User: The target is the alkaline proteinase inhibitor/outer membrane lipoprotein Omp19 domain-containing protein from Stenotrophomonas.

Target sequence: MDDGLSAAPDPWTSRLQGRYVLWEDFEGGRVCRITLTDQRTIGGYAVTADDACLRELAIPDDVFAWFINADGWLVLIDVTRKPLLRMEPSPSGGDFYAQRSDQQQENLVLSADDQ

Starting minibinder sequence: SKVLRRMRALYYFLERLMEHPEYYDITEEDLDLIAEYLYKLLRLSEGESEEDRRATSEYFPKAMRTLNEYMRRRQ

This is the structural model for those sequences.
Amino acid sequence: MDDGLSAAPDPWTSRLQGRYVLWEDFEGGRVCRITLTDQRTIGGYAVTADDACLRELAIPDDVFAWFINADGWLVLIDVTRKPLLRMEPSPSGGDFYAQRSDQQQENLVLSADDQ
Amino acid sequence: SKVLRRMRALYYFLERLMEHPEYYDITEEDLDLIAEYLYKLLRLSEGESEEDRRATSEYFPKAMRTLNEYMRRRQ
């Protein structure tokens, strides 16, 4: 069970909070800015993002919060803690990936935006 | 509006939680955060259209009643 596991900021939150781009994994794909905050809320930590941009990525509506599950995946959830996107960490440790080809959608990459 | 959508989503989630508590692994911390966020949504609704503010105000007591009843039974 990976929902709502932390009562206080964990080391992952301190390390991973910040500004990111969530983008389609091909040249010329859509890019959306997203901020993973350290503000504790229902099921994780608050996310701020442009909802219209996220809809263009075919992400189910109302991305509300993020957390890191027991397997090390970054999960985006809505206000009821329903998973909207699960992203596997890259082997190189810089990015997270969402494999969506089984849903007939483009794969997504989450990359840090602050250099 | 996002405020109204979130209020409704939480209300319906709380109703399902009351009906099928075994489906969810929800902590006391998350229940406290839900209560806090319901009050925040009510406050934020004051900046929305009158229609959305009124609708949010109608859902709020329903959501709070359901949450309080669930927490009472959980003890």
């Amino acid at each position: 069970m990976d929902d709502g596991l932390s009562a206080a900021p964990d080391p992952w939150t301190s390390r991973l909070q910040g500004r990111y781009v969530l983008w389609e994994d091909f040249e010329g794909g859509r890019v959306c800015r997203i901020t993973l905050t350290d503000q504790r809320t229902i099921g994780g930590y608050a996310v701020t993002a442009d909802d219209a941009c996220l809809r263009e990525l075919a992400i189910p509506d109302d991305v509300f919060a993020w957390f890191i599950n027991a397997d090390g995946w970054l999960v985006l959830i809505d206000v009821t803690r329903k998973p909207l996107l699960r992203m596997e960490p890259s082997p190189s440790g810089g990015d997270f990936y969402a494999q969506r080809s089984d849903q007939q959608q483009e794969n997504l990459v989450l990359s840090a935006d602050d250099q | 509006s996002k405020v109204l959508r979130r209020m409704r989503a939480l209300y319906y989630f709380l109703e399902r939680l009351m009906e099928h508590p075994e489906y969810y692994d929800i902590t006391e911390e998350d229940l406290d955060l839900i209560a806090e966020y319901l009050y925040k949504l009510l406050r934020l609704s004051e900046g929305e259209s009158e229609e959305d503010r009124r609708a949010t105000s109608e859902y709020f007591p329903k959501a709070m009643r359901t949450l309080n009843e669930y927490m009472r039974r959980r003890q």

Expert: All structures and binding changes here are computed predictions, not laboratory measurements.

User: Rate this mutant of the binder, F to Y at position 13 with E to I at position 29: helps, hurts, or neutral?

Expert: It is predicted to hurt badly. Y13, in the first helix, rests on target T80 as F13 does, but uncharged I29, in the second helix, loses the salt bridge to target R40. The binder shifts, gaining contacts near the target's N-terminus while binder D25 and I26 let go of target R81. The start remains the reference.

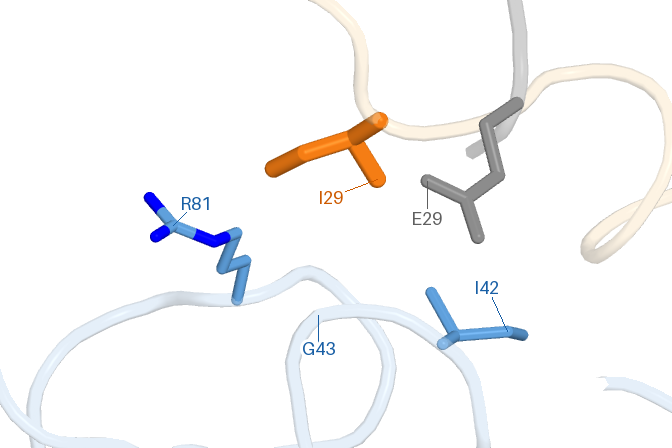
E to I at position 29 near target I42, G43 and R81, with the old binder overlaid on the new pose (old side chain gray, new orange, target blue). Here and below, any dashes link polar atoms that lie close in one sampled model; a bond that most other predictions lack is treated as absent in the text.

User: Is K to G at position 2, with I to E at position 26, deleterious to binding?

Expert: Yes, strongly so in the prediction. Glycine has no side chain to keep the salt bridge from binder K2 to target D51. In the binder's loop, E26 pairs with target R81 where I26 packs against it. Despite that new pair, the pose moves, and binder D30 loses its links to target R40 and G43.

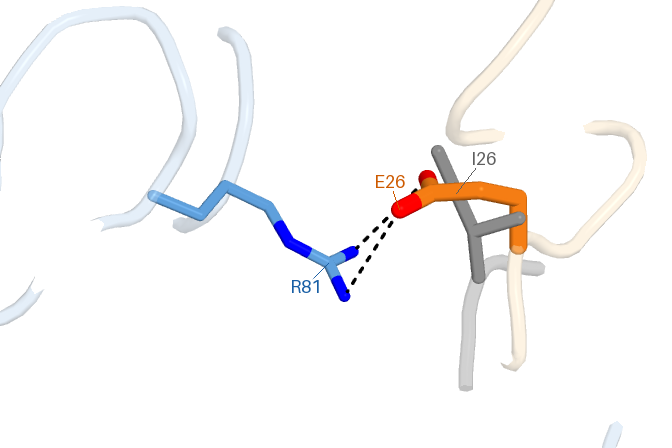
I to E at position 26, with target R81.

User: Are I to F at position 34 and Y to M at position 37 likely to hurt the interaction?

Expert: Yes, they are expected to hurt it greatly. Both sit in the second helix. F34 still meets target I42, while M37 keeps target I42 and F64 but lacks the tyrosine's contact with V79. Binder I26 and D30 also lose contacts, so reshaping this hydrophobic patch may unsettle its neighbors.

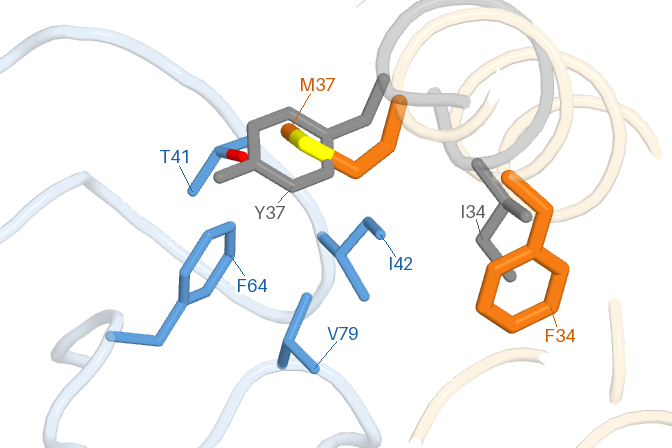
I to F at position 34 and Y to M at position 37, with target T41, I42, F64 and V79.

User: True or false: K to Y at position 2 plus L to W at position 10 would cost the binder some binding.

Expert: True, the predicted loss is large, and no reliable bound arrangement emerges. Tyrosine cannot replace the salt bridge to target D51, and tryptophan may be too bulky where binder L10 lies against target I42 and V79. Either could be responsible.

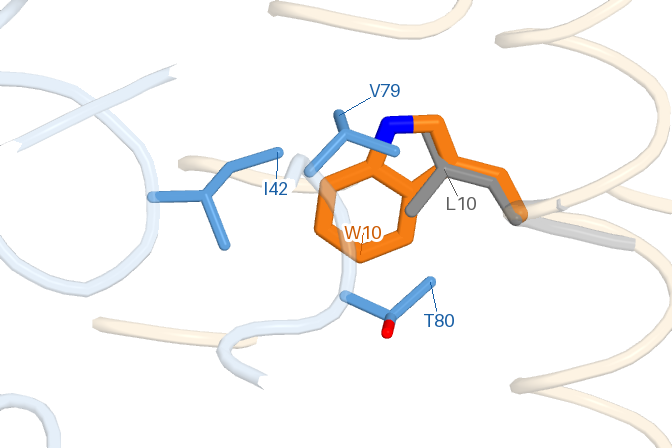
L to W at position 10, overlaid on the earlier pose, with target I42, V79 and T80.

User: How does F to H at position 13 with E to N at position 29 compare with the reference in affinity?

Expert: It is predicted to fall far short. H13 still touches target T80, but neutral N29 gives up the salt bridge to target R40. The binder moves, and its D30 and L33 lose R40 too. As in the first mutant, the acid at 29 may be missed, though position 13 changes both times.

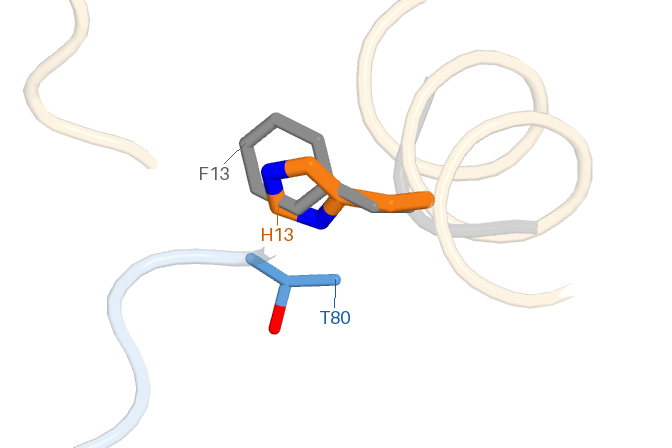
F to H at position 13, with target T80.

User: Rate S to A at position 45 with S to E at position 57: helps, hurts, or neutral?

Expert: It helps in the prediction, and this mutant becomes the reference. Neither position, in the second and third helices respectively, steadily touches the target before or after. Binder D30 even loses its salt bridge to target R40, so the contacts do not explain the gain. Alanine and glutamate favor helices more than serine does, which might steady the fold.

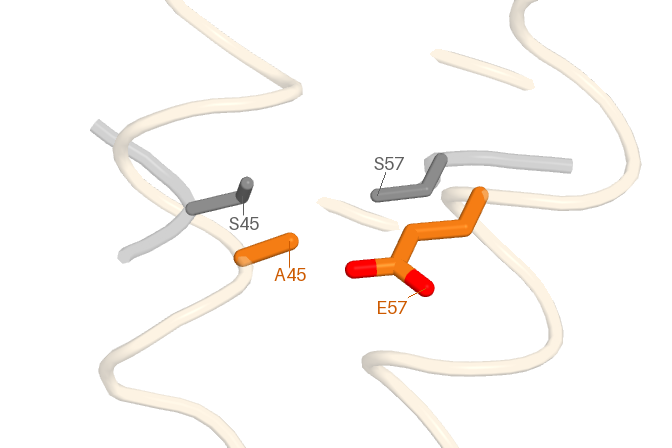
S to A at position 45 and S to E at position 57, with no target residue close enough to show.

User: Is D to Y at position 25, with L to I at position 33, deleterious?

Expert: No, it is predicted to be about neutral, and the reference stays. Binder position 25 keeps its backbone hydrogen bond to target R81, which may explain why such a different side chain is tolerated. I33 retains the leucine's packing on target T41 and I42, though not on R40.

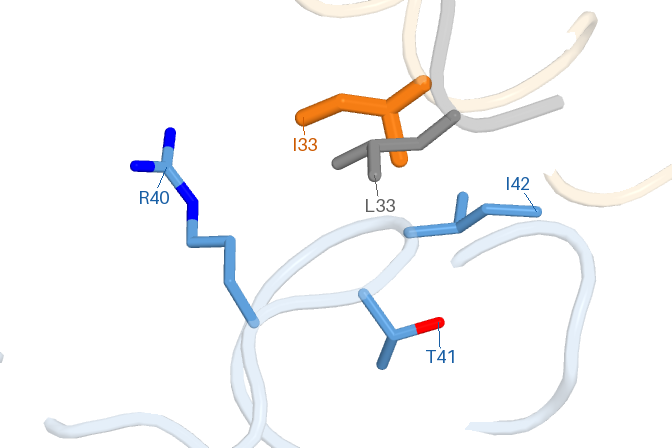
L to I at position 33, with target R40, T41 and I42.

User: Are E to R at position 15 and R to E at position 65 likely to weaken the interaction?

Expert: Yes, severely, according to the prediction, which finds no dependable pose. Neither original residue has a steady target contact, so no direct interaction explains this. Reversing charges in the first and third helices might disturb the binder's own fold.

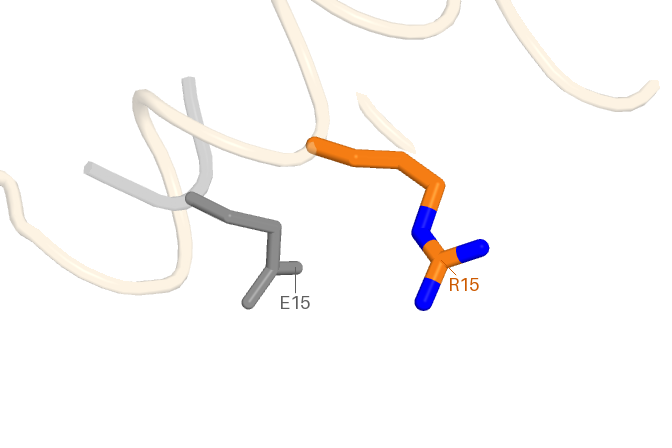
E to R at position 15, with no target residue close enough to show.

User: True or false: R to Q at position 6 with L to I at position 33 would cost some binding.

Expert: True, binding is predicted to drop. Q6, in the first helix, keeps the arginine's packing on target F64 and V79 but loses D62, salt bridge included. I33 again loses target R40. Since I33 appears in a neutral mutant, suspicion leans toward Q6, without showing that the salt bridge is required.

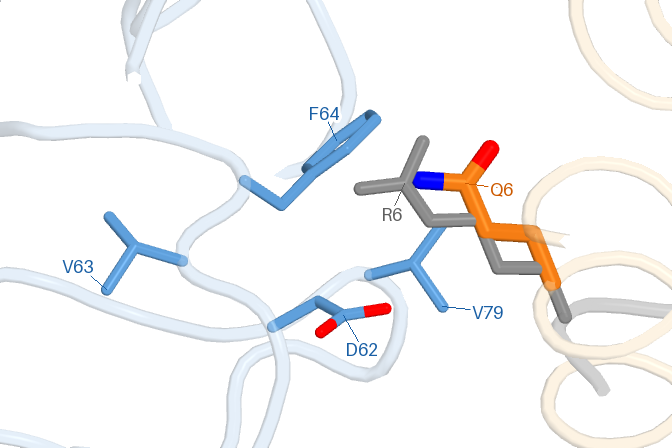
R to Q at position 6, with target D62, V63, F64 and V79.

User: How does K to Y at position 2 with Y to H at position 37 compare with the reference?

Expert: Its predicted affinity is far lower. Y2 trades the salt bridge with target D51 for packing on T48. The smaller, more polar H37 keeps target F64 but leaves I42 and V79, hydrogen bonding to T41 instead. In the shifted pose, binder R6 loses target D62 and V79, while binder R5 pairs with target D51 but nears the like-charged R55.

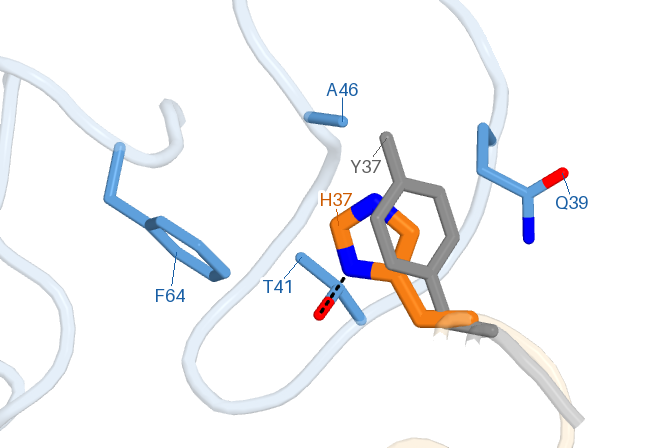
Y to H at position 37, with the old binder overlaid on the new pose, near target Q39, T41, A46 and F64.

User: Rate R to N at position 6 with L to M at position 38: helps, hurts, or neutral?

Expert: It is predicted to help, and both edits join the reference. The short N6 touches only target V79, giving up F64 and the salt bridge to D62, so that bridge appears dispensable. Binder K2 now packs on target D51 and D62, perhaps using the vacated space, while binder L10 loses target I42. Position 38 has no steady target contact as either residue, and neither edit can be credited alone.

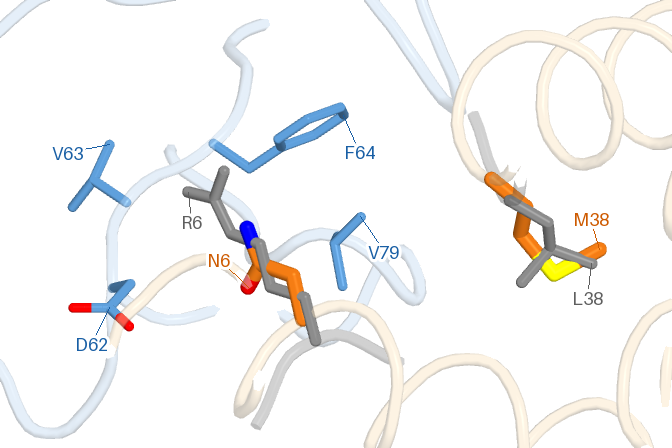
R to N at position 6 and L to M at position 38, with target D62, V63, F64 and V79.

User: Is I to F at position 26, with Y to V at position 37, deleterious?

Expert: Yes, heavily so in the model, which cannot place the binder with confidence. Valine is probably too short to span target I42, F64 and V79 as binder Y37 does, and a rigid ring may fit poorly where binder I26 meets target R81.

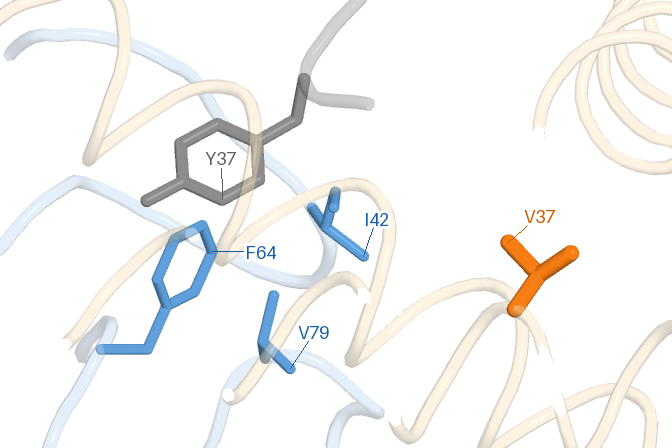
Y to V at position 37, overlaid on the earlier pose, with target I42, F64 and V79.

User: Are F to M at position 13 and R to A at position 65 likely to hurt?

Expert: Yes, they are expected to weaken binding. M13 packs on target T80 just as F13 does, and position 65 makes no steady target contact either way, so the contacts leave the loss unexplained. The flat ring may fit better, or binder R65 may support the fold.

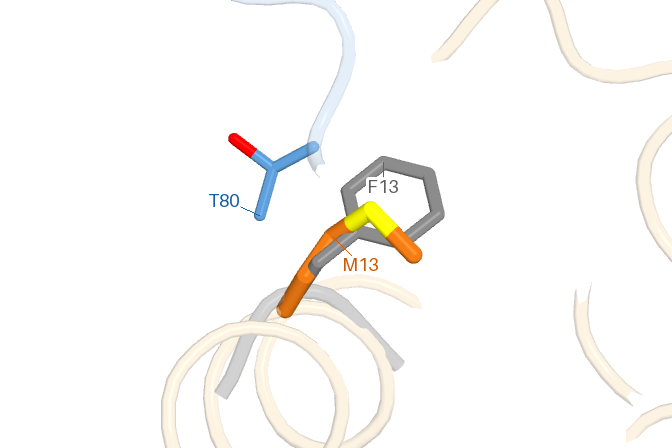
F to M at position 13, with target T80.

User: True or false: I to F at position 26 with R to A at position 43 would cost some binding.

Expert: True, a large loss is predicted, with no trustworthy pose. Binder R43, in the second helix, has no steady target contact to lose, whereas I26 leans on target R81. Both mutants carrying F26 fare this way, which suggests the ring is unwelcome, though it never appears alone.

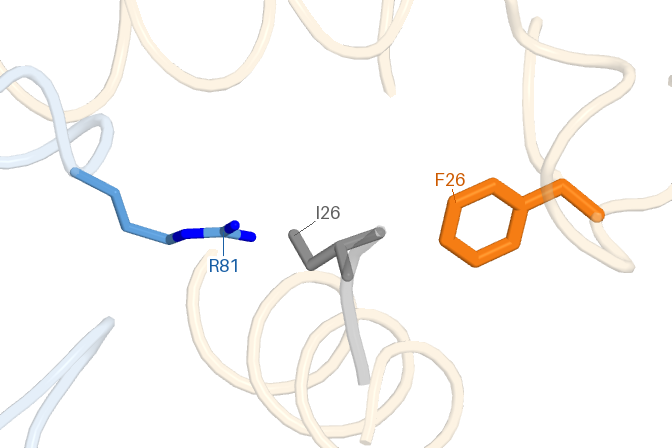
I to F at position 26, overlaid on the earlier pose, with target R81.

User: How does I to M at position 26 with L to D at position 33 compare with the reference?

Expert: It falls short in predicted affinity. M26 only grazes target R81, and binder D25 loses its backbone hydrogen bond there. D33 forms a salt bridge with target R40 and keeps I42, but drops the leucine's packing on R40 and T41. The new charge pair seemingly cannot repay the lost packing.

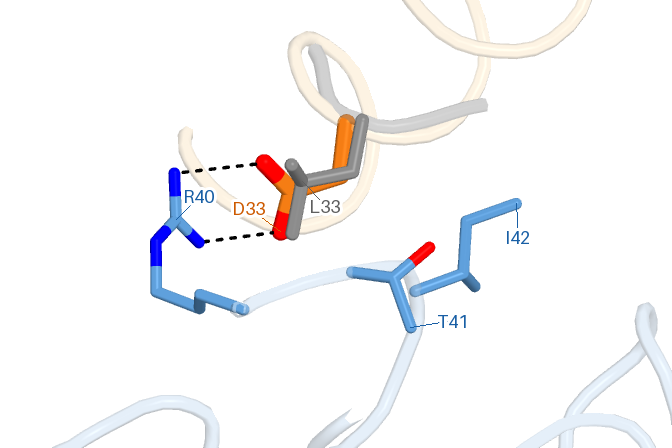
L to D at position 33, with target R40, T41 and I42.

User: Rate L to I at position 10 with T to V at position 27: helps, hurts, or neutral?

Expert: It hurts badly in the prediction. I10 still packs on target V79, and loop position 27 has no steady target contact before or after, so the contacts offer no explanation. Isoleucine's branch near the backbone may suit the helix less well, or the binder's loop may need the threonine hydroxyl.

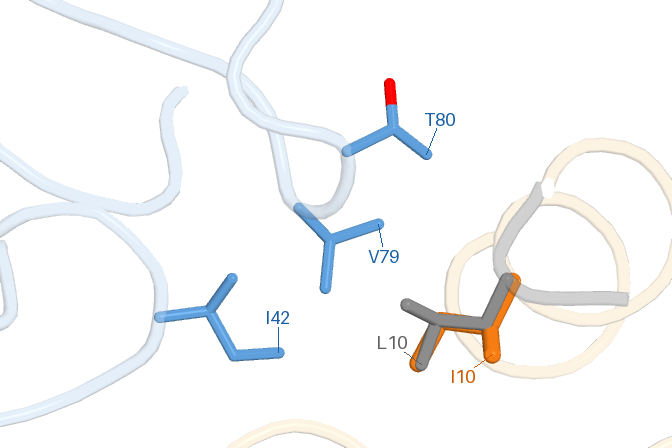
L to I at position 10, with target I42, V79 and T80.

User: Is K to R at position 2, with E to Y at position 29, deleterious?

Expert: Yes, it is predicted to weaken binding. R2 keeps the lysine's contacts with target D51 and D62, including the D51 salt bridge, and adds a hydrogen bond to the backbone of target V63. Y29 only brushes target R40, where the glutamate forms a salt bridge. That loss is the likelier cause.

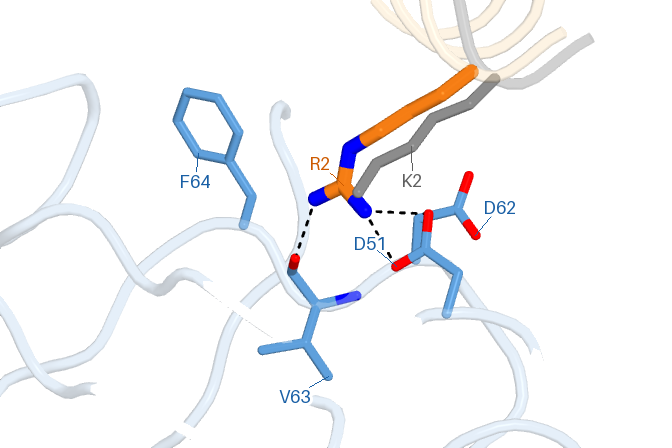
K to R at position 2, with target D51, D62, V63 and F64.

User: Are L to V at position 10 and E to Q at position 29 likely to hurt?

Expert: Yes, the predicted damage is large, and no convincing pose remains. Valine is shorter than the leucine that reaches target V79, and glutamine resembles glutamate but lacks the charge that pairs with target R40. Either loss could matter.

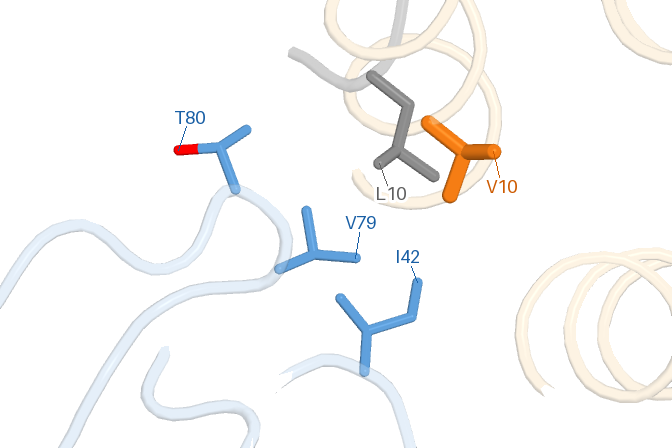
L to V at position 10, with target I42, V79 and T80.

User: Which design is best overall?

Expert: The current reference, which is predicted to bind better than the start, with a confidently modelled interface. It carries S to A at position 45, S to E at position 57, R to N at position 6 and L to M at position 38.

Final sequence: SKVLRNMRALYYFLERLMEHPEYYDITEEDLDLIAEYMYKLLRLAEGESEEDRRATEEYFPKAMRTLNEYMRRRQ

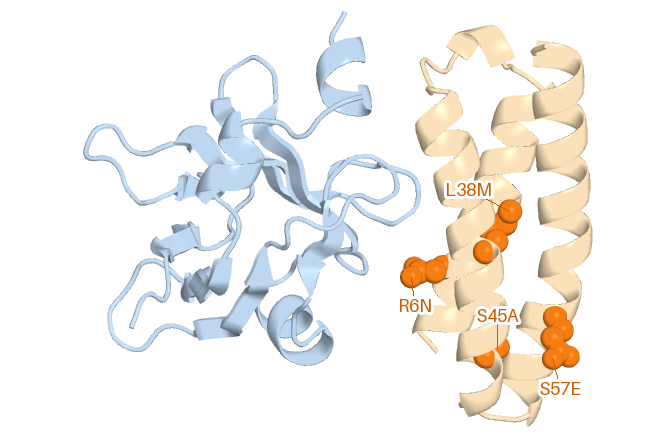
The final complex, with the target pale blue, the binder pale orange and the side chains that differ from the start as orange spheres.

User: What does this target want from a binder?

Expert: The predictions favor a hydrophobic center with charged partners around it, though paired edits make each preference an inference. At the center, binder Y37 spans target I42, F64 and V79, supported by L33 and I34 on I42, L10 on V79 and F13 on T80. Isoleucine is tolerated at 33, but every mutant replacing L10, F13 or Y37 does worse.

Around that center, they favor a positive side chain at binder position 2 for target D51, and acids at 29 and 30 for target R40, with D30 also bonding to the G43 backbone. Target R81 is best served by binder I26 and the backbone of position 25, whose side chain can vary. A small asparagine works at 6 alongside M38, and in the final model binder R5 pairs with target D62, although it lies near the like-charged R55.

The predictions argue against removing the charge at 2 or 29, putting a ring at 26, or exchanging packing at 26 or 33 for a salt bridge. Positions away from the interface also deserve care: A45 with E57 improves predicted binding, while reversing the charges at 15 and 65 together sharply reduces it.